Substitutions in a minibinder against a Gemmatimonadota cupin

The target was a cupin from a Gemmatimonadota bacterium.

Target sequence: MAAAREARQNGAAAEAGPDVKRFERPDRRLVFEQGSLEAIKVGGRMIGKGSYGPGWKWSRAAGGGGLPAHVGVVLSGRAKARERAGRETDLLPGDCFHLTTATDLRVVGYRPCEILYVSGVEGLMHKLQRQQ

Starting binder: DKLLEKILEKAIDKIKPGVSFINILFGNYIVAAQLFKDENGVITLKSVKVVENEDAPNKKPSKKELKKAKKLAKKVKKLIKKILRRLRQ

Computed backbone of the complex, before any changes:
């Protein structure tokens, strides 16, 4: 009890420095068929990294559940966003995107697709966790 | 196949902590292996799947080609398991 209280007080006193984390040691990790989703809390915000292999598709991974709203950046690989009407949009490395429940997302090509999630990763994790 | 085993061994040696993929292009198909490396450095094989290659130039896959892709997937799975057993010694 006393040691834990002292550690908390010392941490609070020294909180002026940068908050640095790595996705290799995430705060949360989900591993599922042909993919993983990692989340870290940095500067009071939850950011995430999705790593998806060939054949991965949101609608399959989430059991048909809708795609929660999120904003991401493609770091590598390629994906396609498919709207209900059938229109598809390519997502390529460097693309910044906002997707909502009106779209489905899938990996294309043989390279893994990696996405940095700047917002909305909590909803993605919640839906994927319910299917695990 | 000794060459395939050496390629897989090299790929596994480069795996970082977390989920990694080893993907082999086979015509209209991709053999996709998913591996996981934990914090202790232990590597496990999560799955090996055959999926369609949407980028294939001749977009007409056949039952014969799929059978060959599935045979390659079984060989890849067997070789990865062999490599992982050696690493655990």

Nothing was measured in the laboratory; every structure and every effect on binding is a computational prediction.

Design 1. Asn23Ala and Leu25Pro changed the binder's first strand, where Asn23 had packed on target Pro54 and hydrogen-bonded to the backbone of target Tyr110, and Leu25 had rested against that tyrosine. The pair appeared to improve predicted binding, making this the current lead. Both new residues packed on Tyr110, although the Asn23 hydrogen bond was gone, as was one from binder Ser47 to target Gln34. Compact nonpolar groups may suit the aromatic surface, but neither substitution can be credited alone.

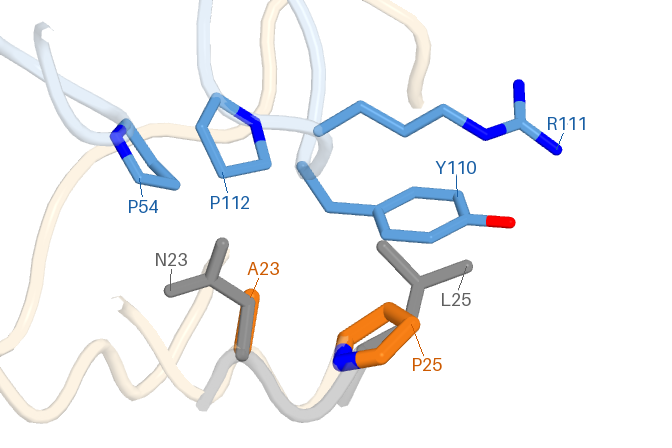
Asn23Ala and Leu25Pro beside target Pro54 and Tyr110, with old side chains gray, new ones orange and target residues blue. The close-ups each come from a single predicted structure, whose polar contacts are dashed; the text follows the consensus of the predictions, so the two can differ.

Design 2. Phe21Met replaced a first-strand ring that lay against target Gln34, Tyr52, Gly53 and Pro112. With this substitution, binding was expected to drop far below that of the current lead. Methionine kept the other contacts but lost Tyr52. A flexible chain probably cannot fill this site as a flat, rigid ring does.

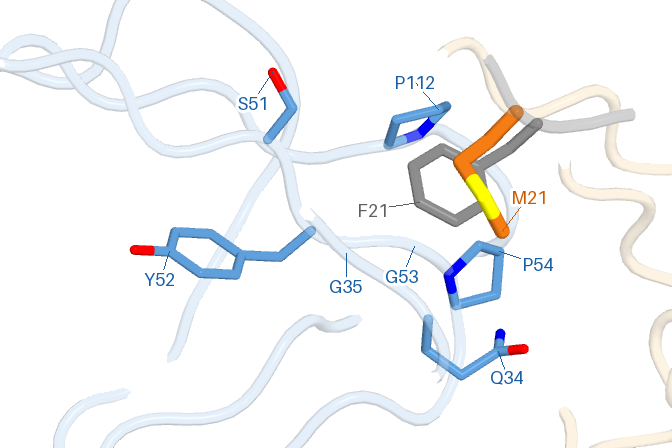
Phe21Met with target Gln34, Tyr52, Gly53 and Pro112.

Design 3. Phe36His altered a second-strand residue packed on target Arg29 and Val31, while Asp55Asn neutralized a loop residue salt-bridged to target Arg78. The modelled association was much weaker than in the current lead. No reliable pose emerged, so the cost could have come from the more polar ring, the missing charge or both.

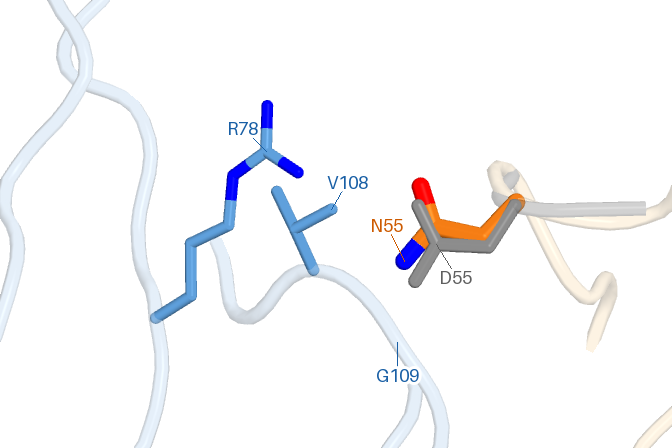
Asp55Asn with target Arg78, Val108 and Gly109.

Design 4. Pro25Glu, Ile30Gly and Val51Ile touched all three binder strands. Pro25 had contacted target Tyr110, Ile30 target Pro54 and Tyr110, and Val51 target Pro54 and Gly55. The model expected binding to fall. Glu25 and Ile51 kept their partners, but Gly30 only grazed Tyr110. Binder Tyr29 and Asn53 picked up contacts with that tyrosine, while binder Glu54 and Asp55 lost salt bridges to target Arg106 and Arg78. Removing the isoleucine's bulk may have let the binder settle differently.

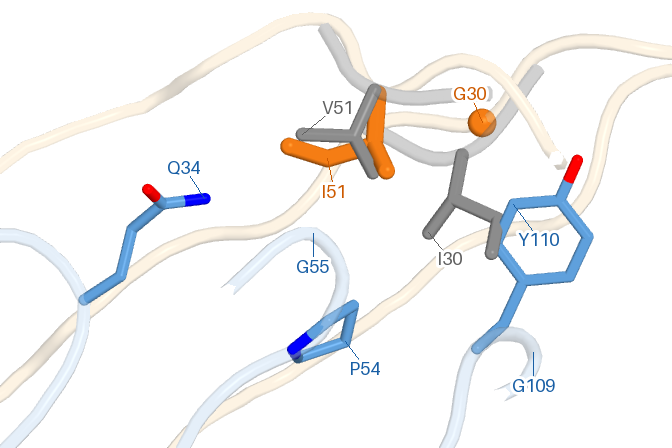
Val51Ile and Ile30Gly with target Pro54, Gly55 and Tyr110.

Design 5. Ile7Phe in the binder's first helix and Pro17Ile in a loop changed residues without steady target contacts; Ala32Tyr enlarged a second-strand residue resting on target Pro54. The variant was predicted to outperform the current lead and replaced it. Phe7 made no lasting contact, Ile17 reached target Glu24, and Tyr32 covered target Gln34 as well as Pro54. Binder Glu54 gained a salt bridge to target Lys57, though binder Phe36 left target Val31. Aromatic rings pack well against proline, so Tyr32 was a plausible, if unproven, contributor.

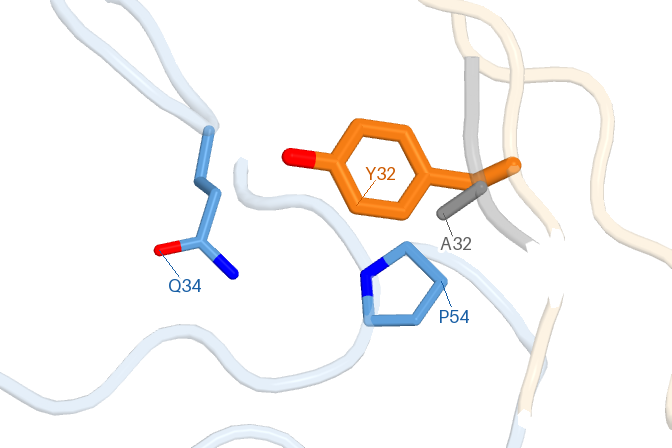
Ala32Tyr with target Gln34 and Pro54.

Design 6. Ala23Glu and Pro25Lys put charges at two first-strand positions that packed on target Tyr110. Predicted affinity was sharply reduced, and the complex could not be modelled with confidence. Long charged side chains may be hard to accommodate here, although Glu25 had still packed on the tyrosine in design 4.

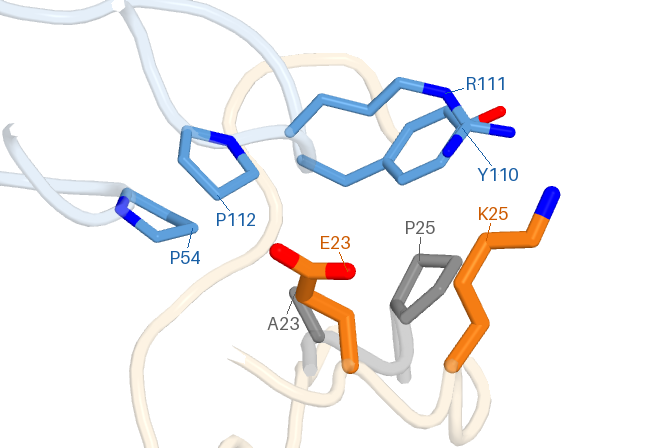
Ala23Glu and Pro25Lys with target Pro54, Tyr110 and Arg111.

Design 7. Ile17Arg and Phe36His replaced the binder residues lying against target Glu24 and Arg29, respectively. Together they appeared to impair predicted binding severely. Arg17 still touched Glu24 but sat close to the like charge of target Arg22, and His36 held no steady contact. Binder Val19 also lost target Val31. Repulsion and lost packing could both have contributed, and Phe36His had now featured in two large setbacks.

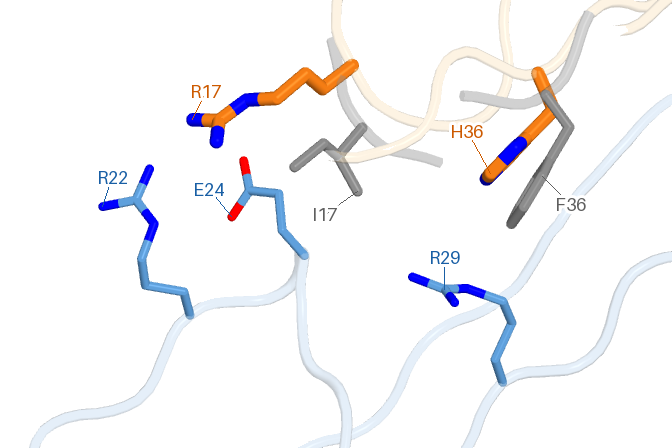
Ile17Arg and Phe36His with target Arg22, Glu24 and Arg29.

Design 8. Ile17Pro restored the starting residue beside target Glu24, Tyr32Val removed the ring over target Gln34 and Pro54, and Lys49Ser replaced the third-strand lysine salt-bridged to target Glu33. Binding was then expected to decrease greatly relative to the current lead. Pro17 scarcely reached Glu24, Val32 kept both partners, and Ser49 hydrogen-bonded to target Gln34. That bond apparently did not make up for smaller side chains and a lost charge pair.

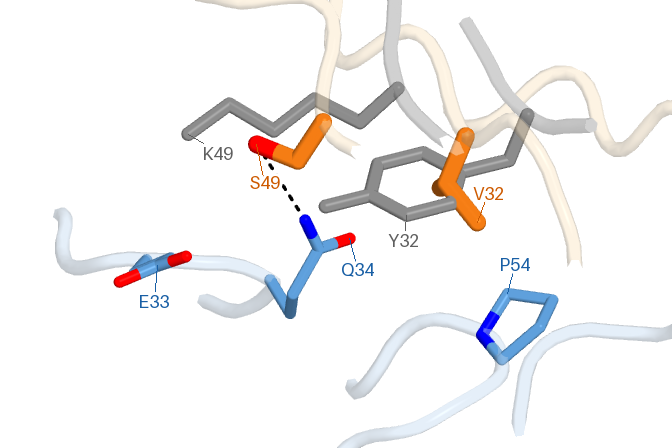
Tyr32Val and Lys49Ser with target Glu33, Gln34 and Pro54.

Design 9. Ile17Arg, Glu39Tyr and Glu54Gln all fell in binder loops. Ile17 had packed on target Glu24, Glu39 had paired with target Arg25, and Glu54 with target Lys57 and Arg106. The computed interaction was far weaker than in the current lead, with no dependable placement of the binder. Each substitution made the binder more positive near basic target residues, which was probably unfavorable.

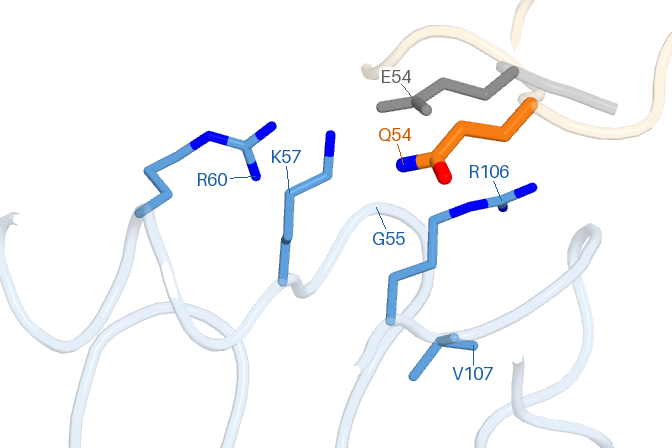
Glu54Gln, laid onto the earlier design's pose, with target Lys57, Arg60 and Arg106.

Design 10. Lys46Gln changed a third-strand residue that packed on target Val31. The model expected binding to rise, and this became the current lead. Gln46 hardly touched the valine, so new contacts did not explain the gain. Removing a positive charge near a hydrophobic residue, on a target strand that also carries Arg29, may have helped.

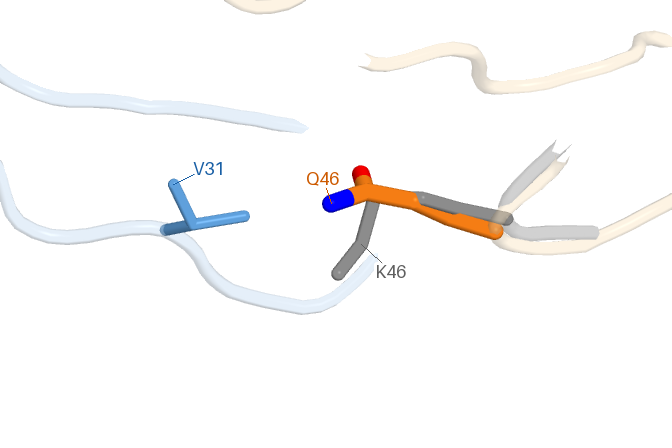
Lys46Gln with target Val31.

Design 11. Pro25Glu was paired with Gln34His. Binder Pro25 had packed on target Tyr110, and the binder's own Gln34, on its second strand, had hydrogen-bonded to the backbone of target Phe32 and Gln34. The variant was predicted to perform much worse than the current lead, and its pose was uncertain. Since Glu25 had allowed a defined complex in design 4, suspicion fell more on histidine, which may not reproduce the amide's reach and bonding geometry.

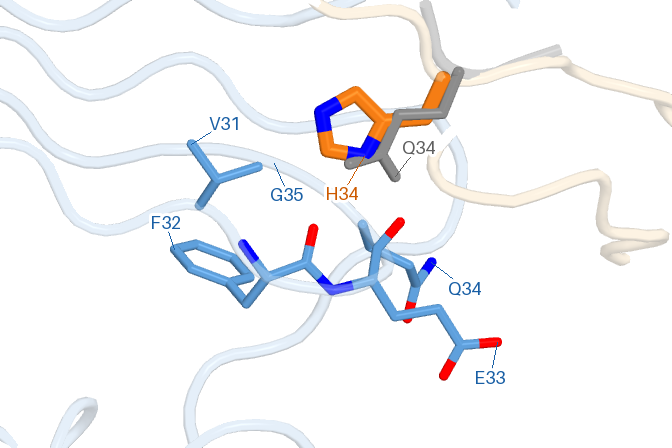
Gln34His with target Phe32, Glu33, Gln34 and Gly35.

Design 12. Ile30Leu, Tyr32Ile and Gln46Arg came together. Ile30 had packed on target Pro54 and Tyr110, Tyr32 on target Gln34 and Pro54, and Gln46 had just brushed target Val31. Computed affinity was greatly reduced, and no trustworthy complex was obtained. Reshaped packing around Pro54 and the return of a positive charge at position 46 were both possible causes.

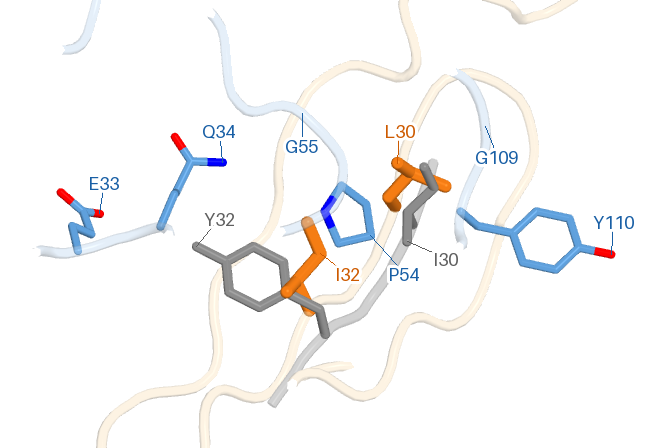
Ile30Leu and Tyr32Ile with target Gln34, Pro54 and Tyr110.

Design 13. Ala23Arg alone replaced the methyl group resting on target Tyr110. It appeared to damage predicted binding badly, leaving no convincing pose. Asparagine and alanine had been accommodated here, whereas variants with glutamate or arginine had not, suggesting little tolerance for long charged side chains of either sign.

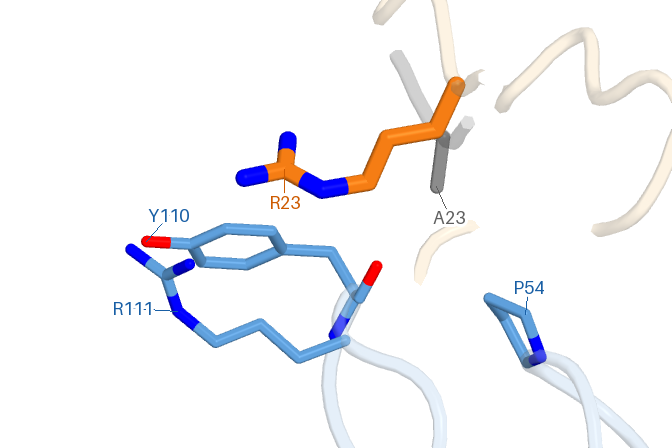
Ala23Arg with target Pro54, Tyr110 and Arg111.

Design 14. Gly18Thr added a side chain to a binder loop residue that skimmed target Arg29 and Glu38, and Tyr32Glu replaced the ring on target Gln34 and Pro54. With both in place, binding was expected to sink well below that of the current lead. The binder could not be positioned reliably. A carboxylate is probably a poor partner for proline, though threonine might also have strained the loop.

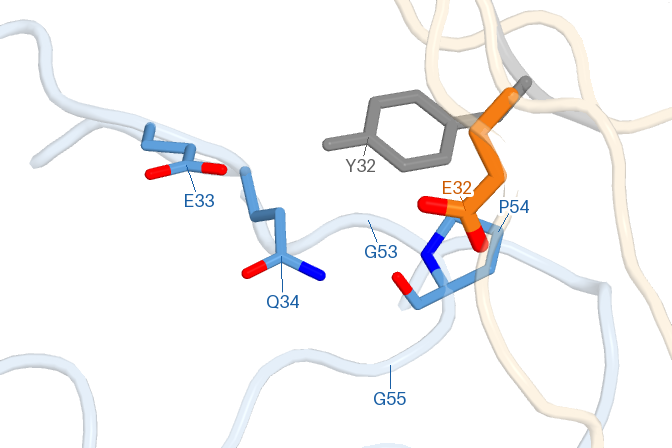
Tyr32Glu, laid onto the earlier design's pose, with target Glu33, Gln34 and Pro54.

Design 15. Val19Ala trimmed a first-strand residue packed on target Val31 and Ser36. Modelled binding was weaker than in the current lead. Ala19 made only glancing contact with target Ser36 and Ser51, and although binder Phe36 regained target Val31, this did not compensate. The valine's branched side chain probably filled space that alanine left empty.

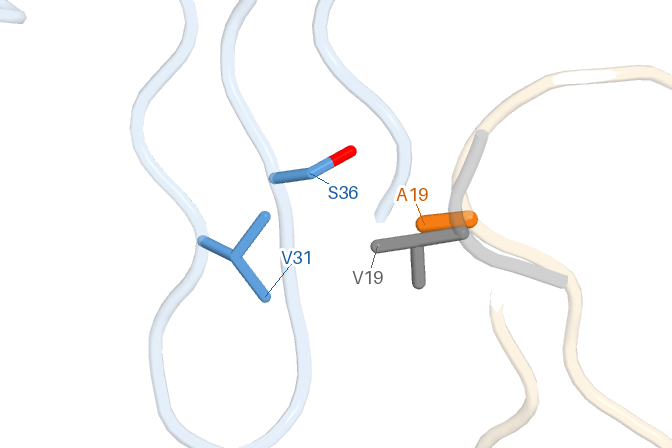
Val19Ala with target Val31 and Ser36.

Design 16. Ile17Tyr, Ile30Val and Asp55Thr were combined. Ile17 had touched target Glu24, and Ile30 target Pro54 and Tyr110; Asp55 had by now come to pair with target Arg106, pack on Val108 and hydrogen-bond to the Gly109 backbone. The model expected binding to fall steeply. Tyr17 and Val30 kept their partners, but Thr55 merely packed on Gly109, and binder Glu54 lost its salt bridge to target Lys57. Disruption of this acidic loop was the likeliest explanation, though it was not tested alone.

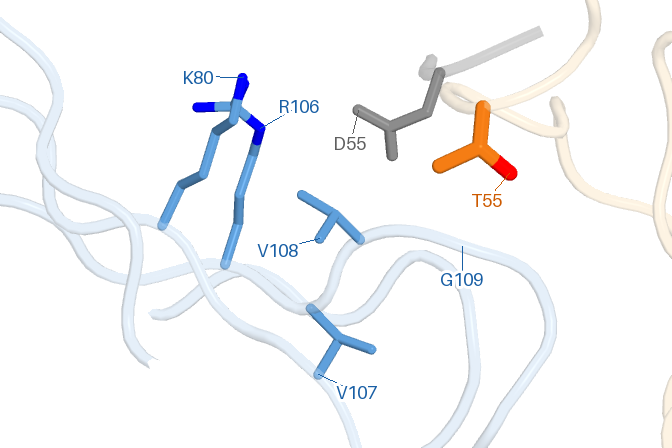
Asp55Thr with target Arg106, Val108 and Gly109.

Design 10 was the best overall, carrying Ile7Phe, Pro17Ile, Asn23Ala, Leu25Pro, Ala32Tyr and Lys46Gln. Its interface was modelled with confidence, and it was predicted to bind far better than the starting design.

Final binder: DKLLEKFLEKAIDKIKIGVSFIAIPFGNYIVYAQLFKDENGVITLQSVKVVENEDAPNKKPSKKELKKAKKLAKKVKKLIKKILRRLRQ

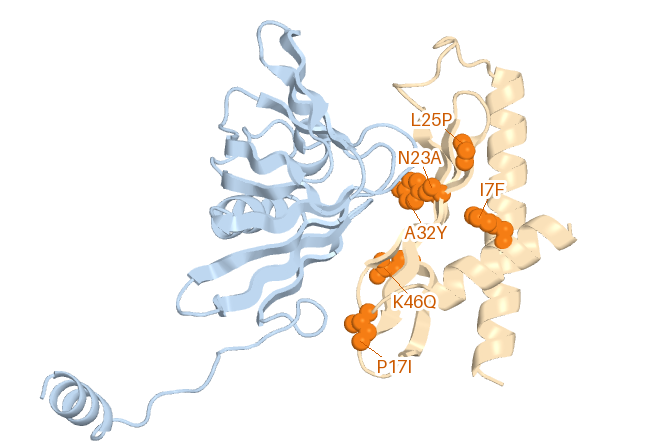
The whole final complex, with the target pale blue, the binder pale orange and side chains that differ from the start as orange spheres.

The predictions favored a largely nonpolar strand face on the binder. Single substitutions gave the clearest support for an aromatic ring at 21 against target Tyr52 and Pro112, valine over alanine at 19 against target Val31, a small uncharged residue at 23 beside target Tyr110, and glutamine over lysine at 46. Combined substitutions suggested keeping binder Pro25, Ile30 and Tyr32 over target Tyr110 and Pro54, Ile17 against target Glu24, and Phe36 against target Arg29.

Around that packing, the models favored binder Gln34 bonding to the target backbone, Lys49 opposite target Glu33, and acidic residues at 54 and 55 facing target Lys57 and Arg106. They argued against long charged side chains at 23, stripping bulk from 19, 30 or 32, adding positive charge at 17 or 46, and neutralizing the acidic loop.